Redesigning a Minibinder Against a Cyclophilin-Like Protein

The target is a cyclophilin-like domain-containing protein from Chryseobacterium.

Target sequence: MKKLLYSFLILSSATVWSQQKLAFADNAIGTVNIFNAKKSVLQVSKTYTAANLPASLKKYSSIFTKGITEYKFKNGENVLDRMSLAEINTQYGLPKDTPVFIGEYEFNDTSILIYPEIIDKGEVKDHNGKKTLFVTLR

Starting minibinder: NDLDFNFLFFRRFFFFMKQFLRRRLREAEEEGNEEEAEEIERLLEILERLMRIMRRIYERMKRREEQQ

The two are predicted to dock like this:
């Protein structure tokens, strides 16, 4: 009994630690951790509130309840690879329109772009009777 | 179509190879293995550049097919 409870608390703590702050650059989702590691090519530009999110993110306002920070590429040129969630689904053998979980957040619009560098791993699991991609952030 | 199949195969290979190498990079840094970490960083740069070149070649060849 007590050992099972401790195992549950340890798993819960790891889950909280895996929750990462999302960020935005050049119309694609990244993370604050990855973008801050790239200050030679990226700098903070704007902070958006939930009320004035970029157009591509407005339908996910329930996920970005505290807003999101935008970074800009220095010299105005994106030097990082980007992929849509639809394209990422195909890497895992999934239909392009399959919803993708990034951390605890479900993204139903797979036209949204991300920087694949933020992916630690992807796992295909059954979710509501359908094979679905779950992304763990770096 | 053979061109599309070959390009998608390499794209998938590089996608997963980069994920593997980034994980190995983190492990090398934690172990203090600076030599391995530098080698992995260089390899990641080469893979990203190679993928950009291959995509450019693929897009040019795809357009030539559509012009016929």
């Amino acid at each position: 009994m007590k050992k099972l409870l401790y195992s549950f608390l340890i798993l819960s703590s790891a889950t909280v630690w895996s929750q990462q702050k999302l960020a935005f650059a050049d119309n694609a989702i990244g993370t604050v951790n990855i973008f801050n590691a790239k200050k030679s090519v990226l700098q903070v530009s704007k902070t958006y509130t939930a009320a004035n999110l970029p157009a591509s993110l407005k339908k996910y306002s329930s996920i970005f309840t505290k807003g999101i920070t935008e970074y800009k590429f220095k010299n105005g040129e994106n030097v990082l690879d980007r992929m849509s969630l639809a394209e990422i689904n195909t890497q895992y053998g999934l239909p392009k329109d399959t919803p993708v979980f990034i951390g605890e957040y479900e993204f139903n619009d797979t036209s949204i772009l991300i920087y694949p560098e933020i992916i630690d791993k992807g796992e295909v699991k059954d979710h509501n009777g359908k094979k679905t991609l779950f992304v763990t952030l770096r | 179509n053979d061109l599309d199949f070959n390009f998608l195969f390499f794209r998938r290979f590089f996608f997963f190879m980069k994920q593997f190498l980034r994980r190995r990079l983190r492990e090398a840094e934690e172990e203090g293995n600076e030599e391995e970490a530098e080698e992995i960083e260089r390899l990641l740069e080469i893979l990203e550049r190679l993928m950009r070149i291959m995509r450019r070649i693929y897009e040019r060849m795809k357009r030539r097919e559509e012009q016929q």

Nothing here is measured in a laboratory: the structures and the effects on binding are all a model's predictions.

Step 1. Problem: With the starting design as the baseline, what does R11L+R23E do? Binder Arg11 lies against target Met83 and forms a salt bridge with Glu87, while binder Arg23 engages both the charge and the backbone of target Asp120. Solution: Predicted binding is greatly reduced, and the binder has no reliable placement. Lost charge pairing is a likely cause, perhaps compounded by repulsion between the new glutamate and target Asp120.

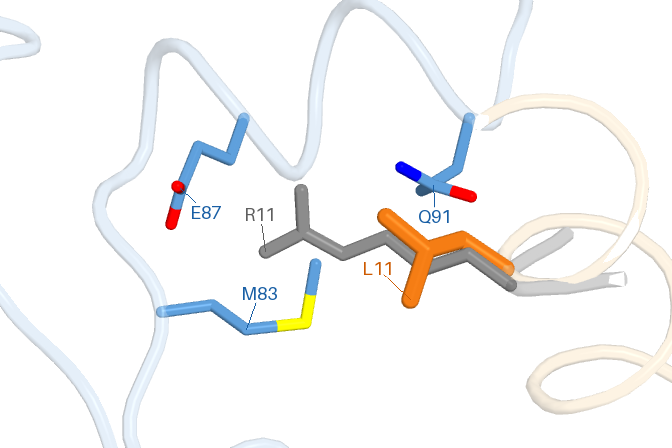
R11L overlaid on the baseline pose, with the old side chain gray, the new one orange and target Met83, Glu87 and Gln91 blue. Throughout, dashed lines are the polar contacts of just the one model drawn; some don't hold up in repeat predictions, and the text doesn't count them.

Step 2. Problem: Binder Phe15 nestles among target Met83, Ile88, Gln91, Tyr92, Pro116 and Ile119. Binder Gln19 hydrogen-bonds to that tyrosine and touches Ile119. How does F15D+Q19L fare? Solution: The modelled interaction gets much weaker, leaving no dependable contacts. Burying a charged aspartate in this largely hydrophobic pocket is probably costly, though the leucine may share the blame.

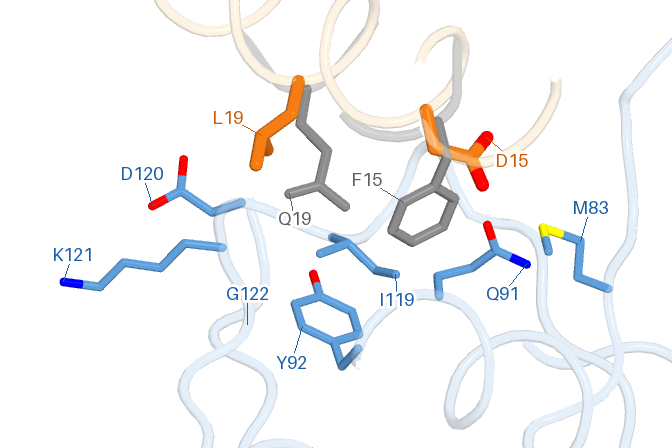
F15D+Q19L overlaid on the baseline pose, near target Met83, Tyr92, Ile119 and Asp120.

Step 3. Problem: What follows from F16Y+R52E? Binder Phe16 rests on target Gln91 and Tyr92, and Arg52, on the binder's second helix, just grazes target Val79. Solution: This is a far poorer predicted binder, with an uncertain position. The added hydroxyl may fit badly, or the glutamate may be unwelcome near the target's acidic residues; the contacts do not settle it.

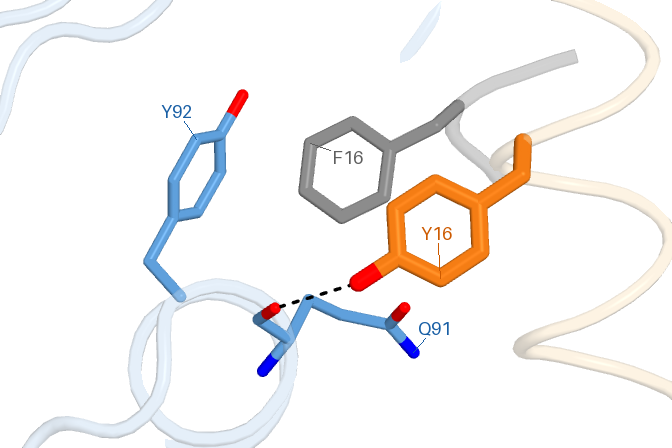
F16Y beside target Gln91 and Tyr92.

Step 4. Problem: F15I+R22K changes the binder's pocket phenylalanine and its Arg22, which lies against target Glu117 and the like-charged Arg138. What happens? Solution: Predicted binding is sharply reduced, and no clear complex emerges. Both changes keep their chemical class, so shape may matter: branched isoleucine cannot reproduce a flat ring, nor lysine the broad tip of arginine.

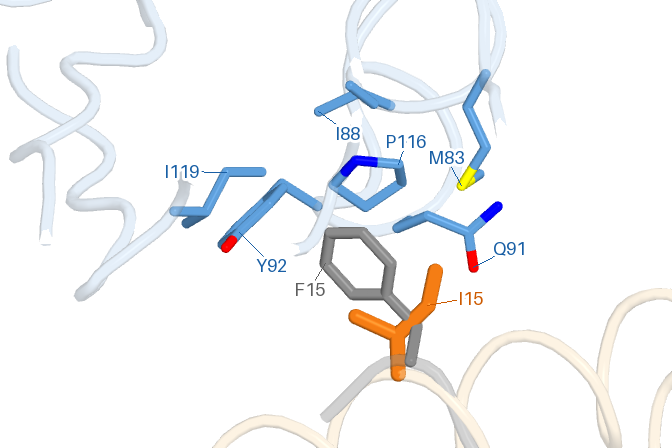
F15I overlaid on the baseline pose, among target Met83, Ile88, Tyr92, Pro116 and Ile119.

Step 5. Problem: Binder Arg12 leans on target Gln91 and hydrogen-bonds to its backbone, whereas binder Arg64 has no lasting target contact. What does R12F+R64E bring? Solution: The modelled interaction gets far weaker, and the pose becomes doubtful. A phenyl ring cannot supply that hydrogen bond, and the pair removes positive charge, but neither explanation is established.

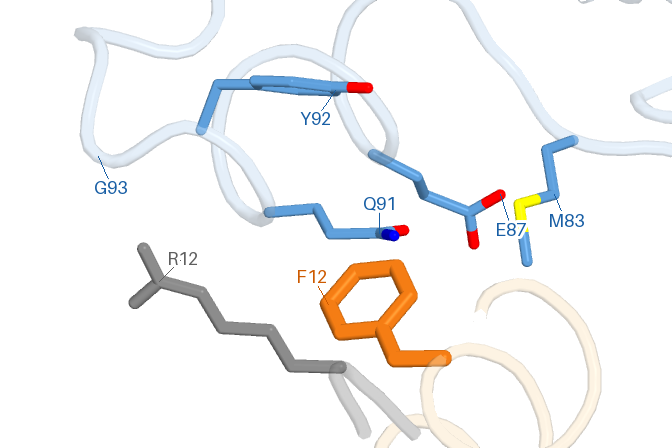
R12F with target Met83, Glu87, Gln91 and Tyr92.

Step 6. Problem: What of F15Q+F16I, which replaces both the binder ring in the pocket and its neighbor on target Gln91 and Tyr92? Solution: The variant is a much poorer predicted binder that cannot be placed with confidence. A polar amide and a smaller aliphatic group presumably cover this surface less well than the rings do.

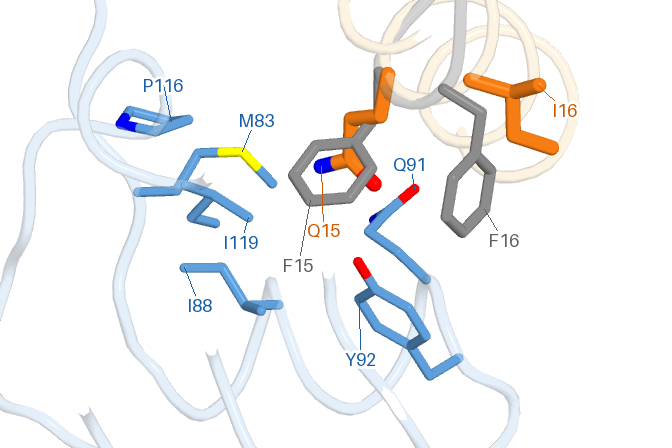
F15Q+F16I overlaid on the baseline pose, with target Met83, Ile88, Gln91 and Tyr92.

Step 7. Problem: Binder Arg11 pairs with target Glu87, and binder Gln19 hydrogen-bonds to target Tyr92. Where does R11M+Q19L lead? Solution: Predicted binding is reduced, with no trustworthy arrangement of the partners. Both new side chains are nonpolar, so lost polar contacts are a plausible cause. Like leucine before it, methionine at position 11 offers target Glu87 no partner.

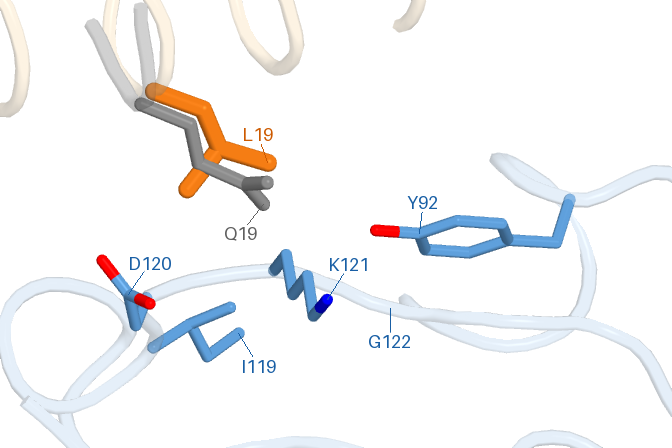
Q19L near target Tyr92, Ile119, Asp120 and Lys121.

Step 8. Problem: How does R12E+K18R compare, given that binder Arg12 bonds to the backbone of target Gln91 and binder Lys18 forms a salt bridge with target Asp81? Solution: Predicted binding is essentially unchanged, and the starting design remains the baseline. The binder shifts, its Glu12 touching target Gln91 and its Arg18 meeting target Pro116 and Glu117. Binder Arg22 and Arg26 gain bonds to target Asp120, while binder Phe16 leaves its contacts and Gln19 loses its bond to target Tyr92. Gains and losses seem to cancel.

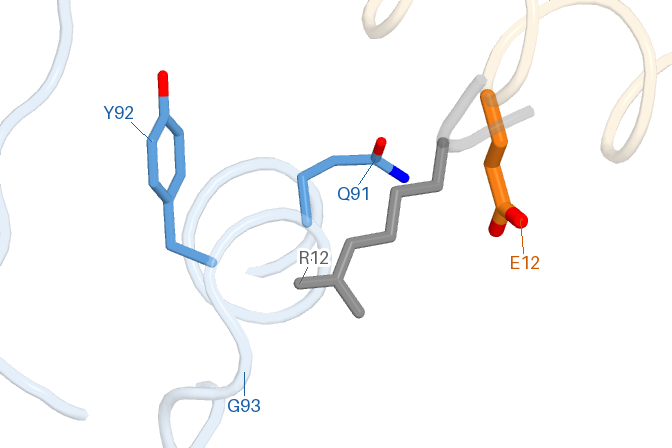
R12E beside target Gln91, Tyr92 and Gly93.

Step 9. Problem: Binder Arg11 meets target Met83 and Glu87, and binder Phe16 covers target Gln91 and Tyr92. What does R11Q+F16W do? Solution: The modelled interaction gets much stronger, and this design becomes the baseline. Binder Gln11 stays against target Met83 and hydrogen-bonds to Glu87 and Gln91, while Trp16 keeps the old ring's partners. Binder Arg12 and Glu48 gain bonds to the backbones of target Thr90 and Asp81 respectively, and binder Met51 reaches that aspartate, although binder Gln19 loses its hold on target Tyr92 and Ile119. The amide's bonds and the broader ring may both help; their shares cannot be separated.

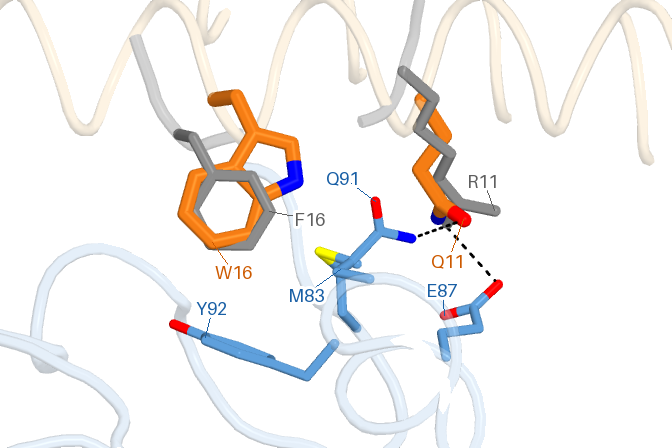
R11Q+F16W with target Met83, Glu87, Gln91 and Tyr92.

Step 10. Problem: On this baseline, binder Phe15 still fills the pocket, and binder Gln19 only brushes target Pro116, Ile119 and Asp120. What comes of F15D+Q19H? Solution: Predicted binding is heavily reduced, and the model finds no convincing fit. Since Gln19 now touches so little, the aspartate at the pocket is the likelier cause.

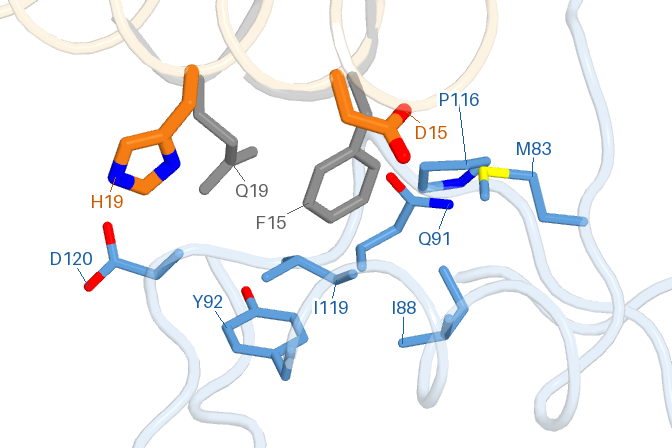
F15D+Q19H overlaid on the baseline pose, with target Met83, Tyr92, Pro116, Ile119 and Asp120.

Step 11. Problem: What is the effect of R12S+R49H, where binder Arg12 bonds to the backbone of target Thr90 and binder Arg49 skims target Val79? Solution: The modelled interaction stays about the same, and neither change is kept. Binder Ser12 hydrogen-bonds to target Gln91, and His49 makes no persistent contact. One polar bond apparently substitutes for another, and as in step 8, position 12 manages without a positive charge.

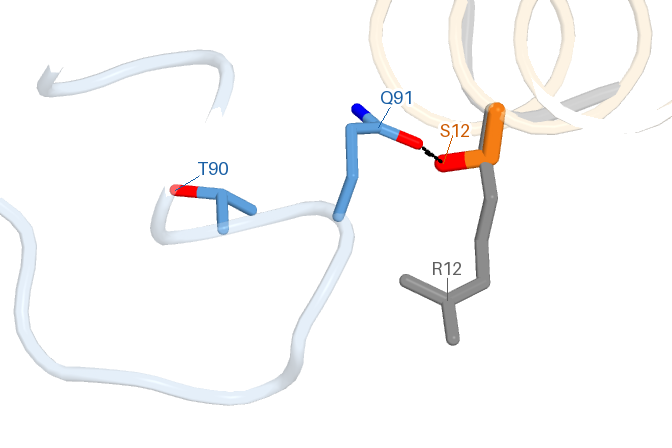
R12S beside target Thr90 and Gln91.

Step 12. Problem: Binder Glu48 touches target Leu80 and bonds to the Asp81 backbone, close to the like-charged Glu117. Binder Arg55 forms salt bridges with target Asp81 and Glu87 and bonds to the Arg82 backbone. How does E48H+R55N fare? Solution: It is a far poorer predicted binder, without a settled pose. Short, neutral asparagine probably cannot replace the arginine's network, and histidine may also fit poorly.

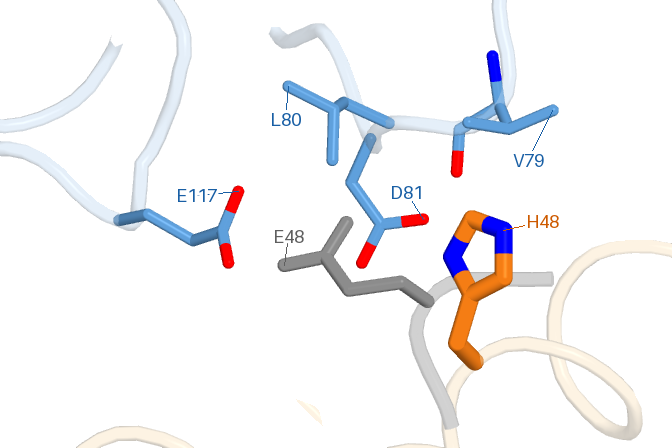
E48H near target Val79, Leu80, Asp81 and Glu117.

Step 13. Problem: F15T+E48V replaces the binder's pocket ring and its glutamate at target Leu80 and Asp81. What results? Solution: The modelled interaction gets much weaker, and the binder's location is unresolved. Threonine likely leaves the pocket underfilled, while a valine side chain cannot hydrogen-bond to the target backbone.

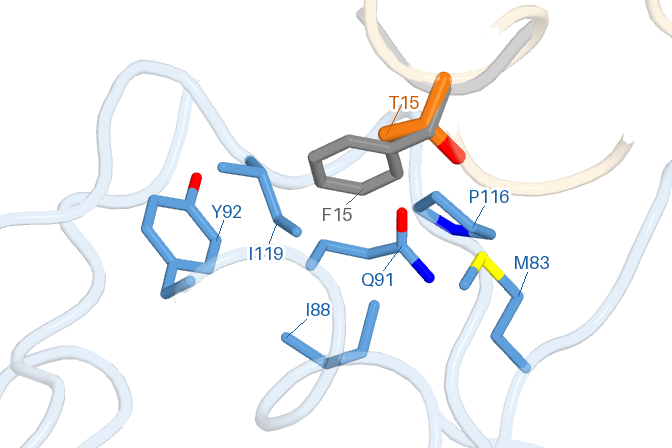
F15T overlaid on the baseline pose, among target Met83, Ile88, Tyr92, Pro116 and Ile119.

Step 14. Problem: Binder Arg49 scarcely reaches target Val79, and binder Met51 lies against target Asp81. What does R49Y+M51R do? Solution: Predicted binding is greatly reduced, with no reliable geometry to inspect. Arginine beside an aspartate looks attractive, so the old contacts do not explain this; crowding by either new side chain is one possibility.

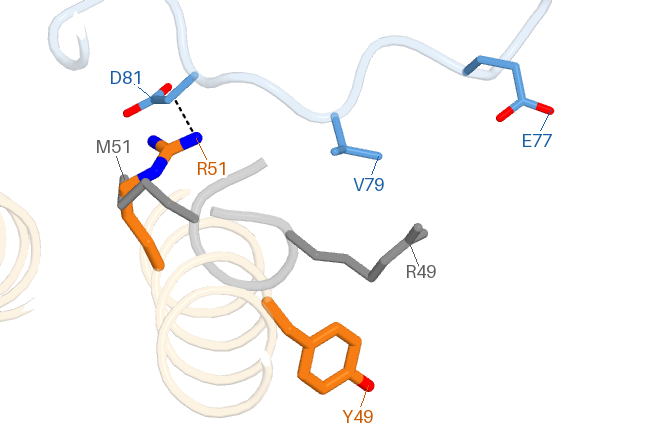
R49Y+M51R with target Glu77, Val79 and Asp81.

Step 15. Problem: What about K18R+E48M, when binder Lys18 only grazes target Asp81 and binder Glu48 bonds to that residue's backbone? Solution: The modelled interaction gets weaker. Binder Arg18 forms a salt bridge with target Glu117 and bonds to the nearby backbone, but approaches the positive Arg138. Binder Met48 touches target Leu80 without the old hydrogen bond, and binder Phe15 loses target Ile88 and Pro116. The new bonds seemingly fail to repay these losses.

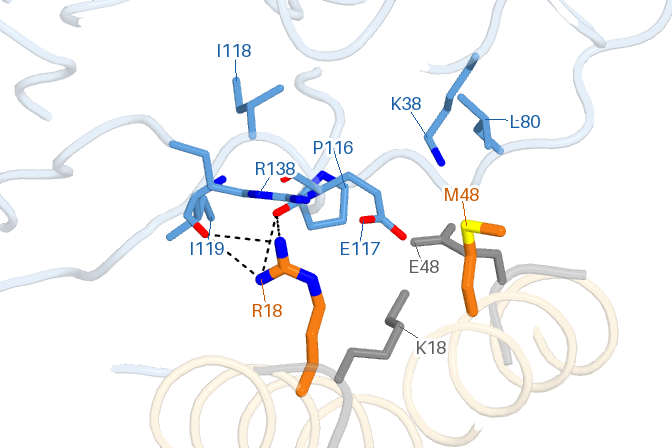
K18R+E48M with target Leu80, Pro116, Glu117, Ile119 and Arg138.

Step 16. Problem: Binder Phe15 occupies the pocket, and binder Arg26 pairs with target Asp120 near Arg138. How does F15E+R26M compare? Solution: This is a much poorer predicted binder, and its placement is unclear. Glutamate probably suits the hydrophobic pocket no better than aspartate, and methionine gives up a salt bridge besides.

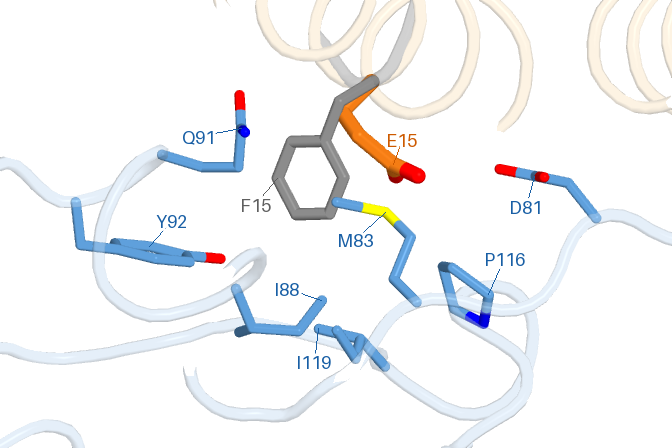
F15E overlaid on the baseline pose, with target Asp81, Met83, Ile88, Tyr92 and Ile119.

Step 17. Problem: Binder Glu48 holds the backbone of target Asp81 near Glu117. Binder Arg52 now stretches along target Asn78 to Asp81, bonding to the Asn78 backbone and lying near the like-charged Arg82. What follows from E48N+R52V? Solution: Predicted binding is improved, and both changes join the baseline. Binder Asn48 keeps the backbone bond and adds a hydrogen bond to target Glu117, while Val52 sits against target Leu80 and Asp81. Binder Arg22 gains a salt bridge with target Glu117, and binder Gln19 a bond to the backbone of target Asp120. Relief of like-charge repulsion at either changed position may explain the gain.

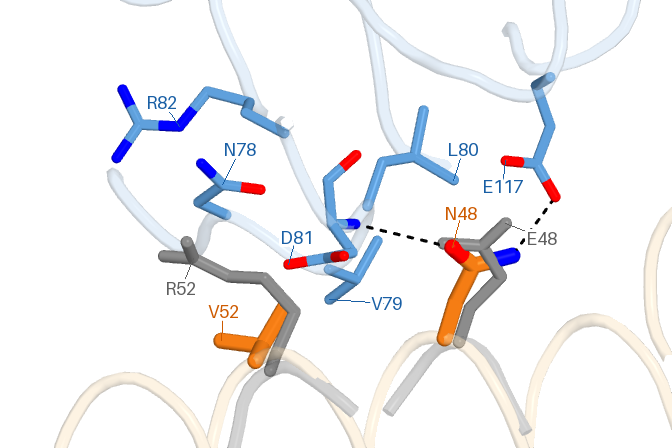
E48N+R52V with target Asn78, Leu80, Asp81, Arg82 and Glu117.

The best design carries R11Q+F16W+E48N+R52V and is a far better predicted binder than the start, with a confidently modelled interface.

Final sequence: NDLDFNFLFFQRFFFWMKQFLRRRLREAEEEGNEEEAEEIERLLEILNRLMVIMRRIYERMKRREEQQ

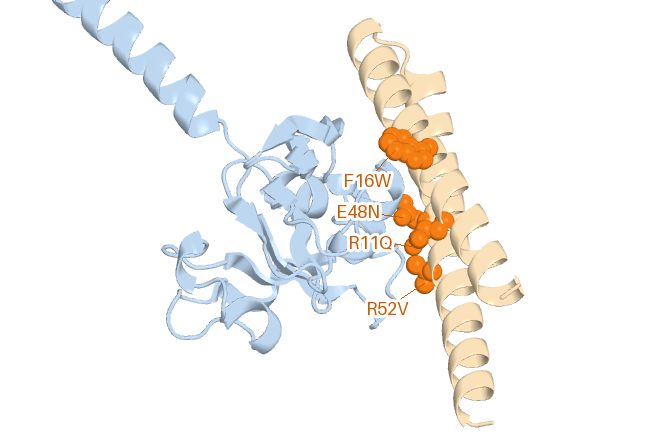
The whole final complex, with the target pale blue, the binder pale orange and the side chains that differ from the start as orange spheres.

What does this target want from a binder? Because the changes come in pairs, preferences at single positions are inferences. On the binder's first helix, the predictions favor an aromatic center: Phe15 in the pocket lined by target Met83, Ile88, Tyr92, Pro116 and Ile119, and Trp16 over target Gln91 and Tyr92. Around it they favor polar partners, with Gln11 bonding to target Glu87, a polar side chain at position 12, Lys18 and Arg22 facing target Glu117, and Arg26 facing target Asp120.

On the second helix, they favor a neutral amide at position 48 that bonds to both the target's Asp81 backbone and Glu117, nonpolar Met51 and Val52 against the target's Leu80–Asp81 loop, and Arg55 spanning target Asp81 and Glu87. The changes to avoid are those that accompany reduced predicted binding, above all a charged, polar or aliphatic replacement for Phe15, followed by nonpolar side chains at binder positions 11, 12, 19 or 48, arginine at 51, and removal of the arginines at 23, 26 or 55.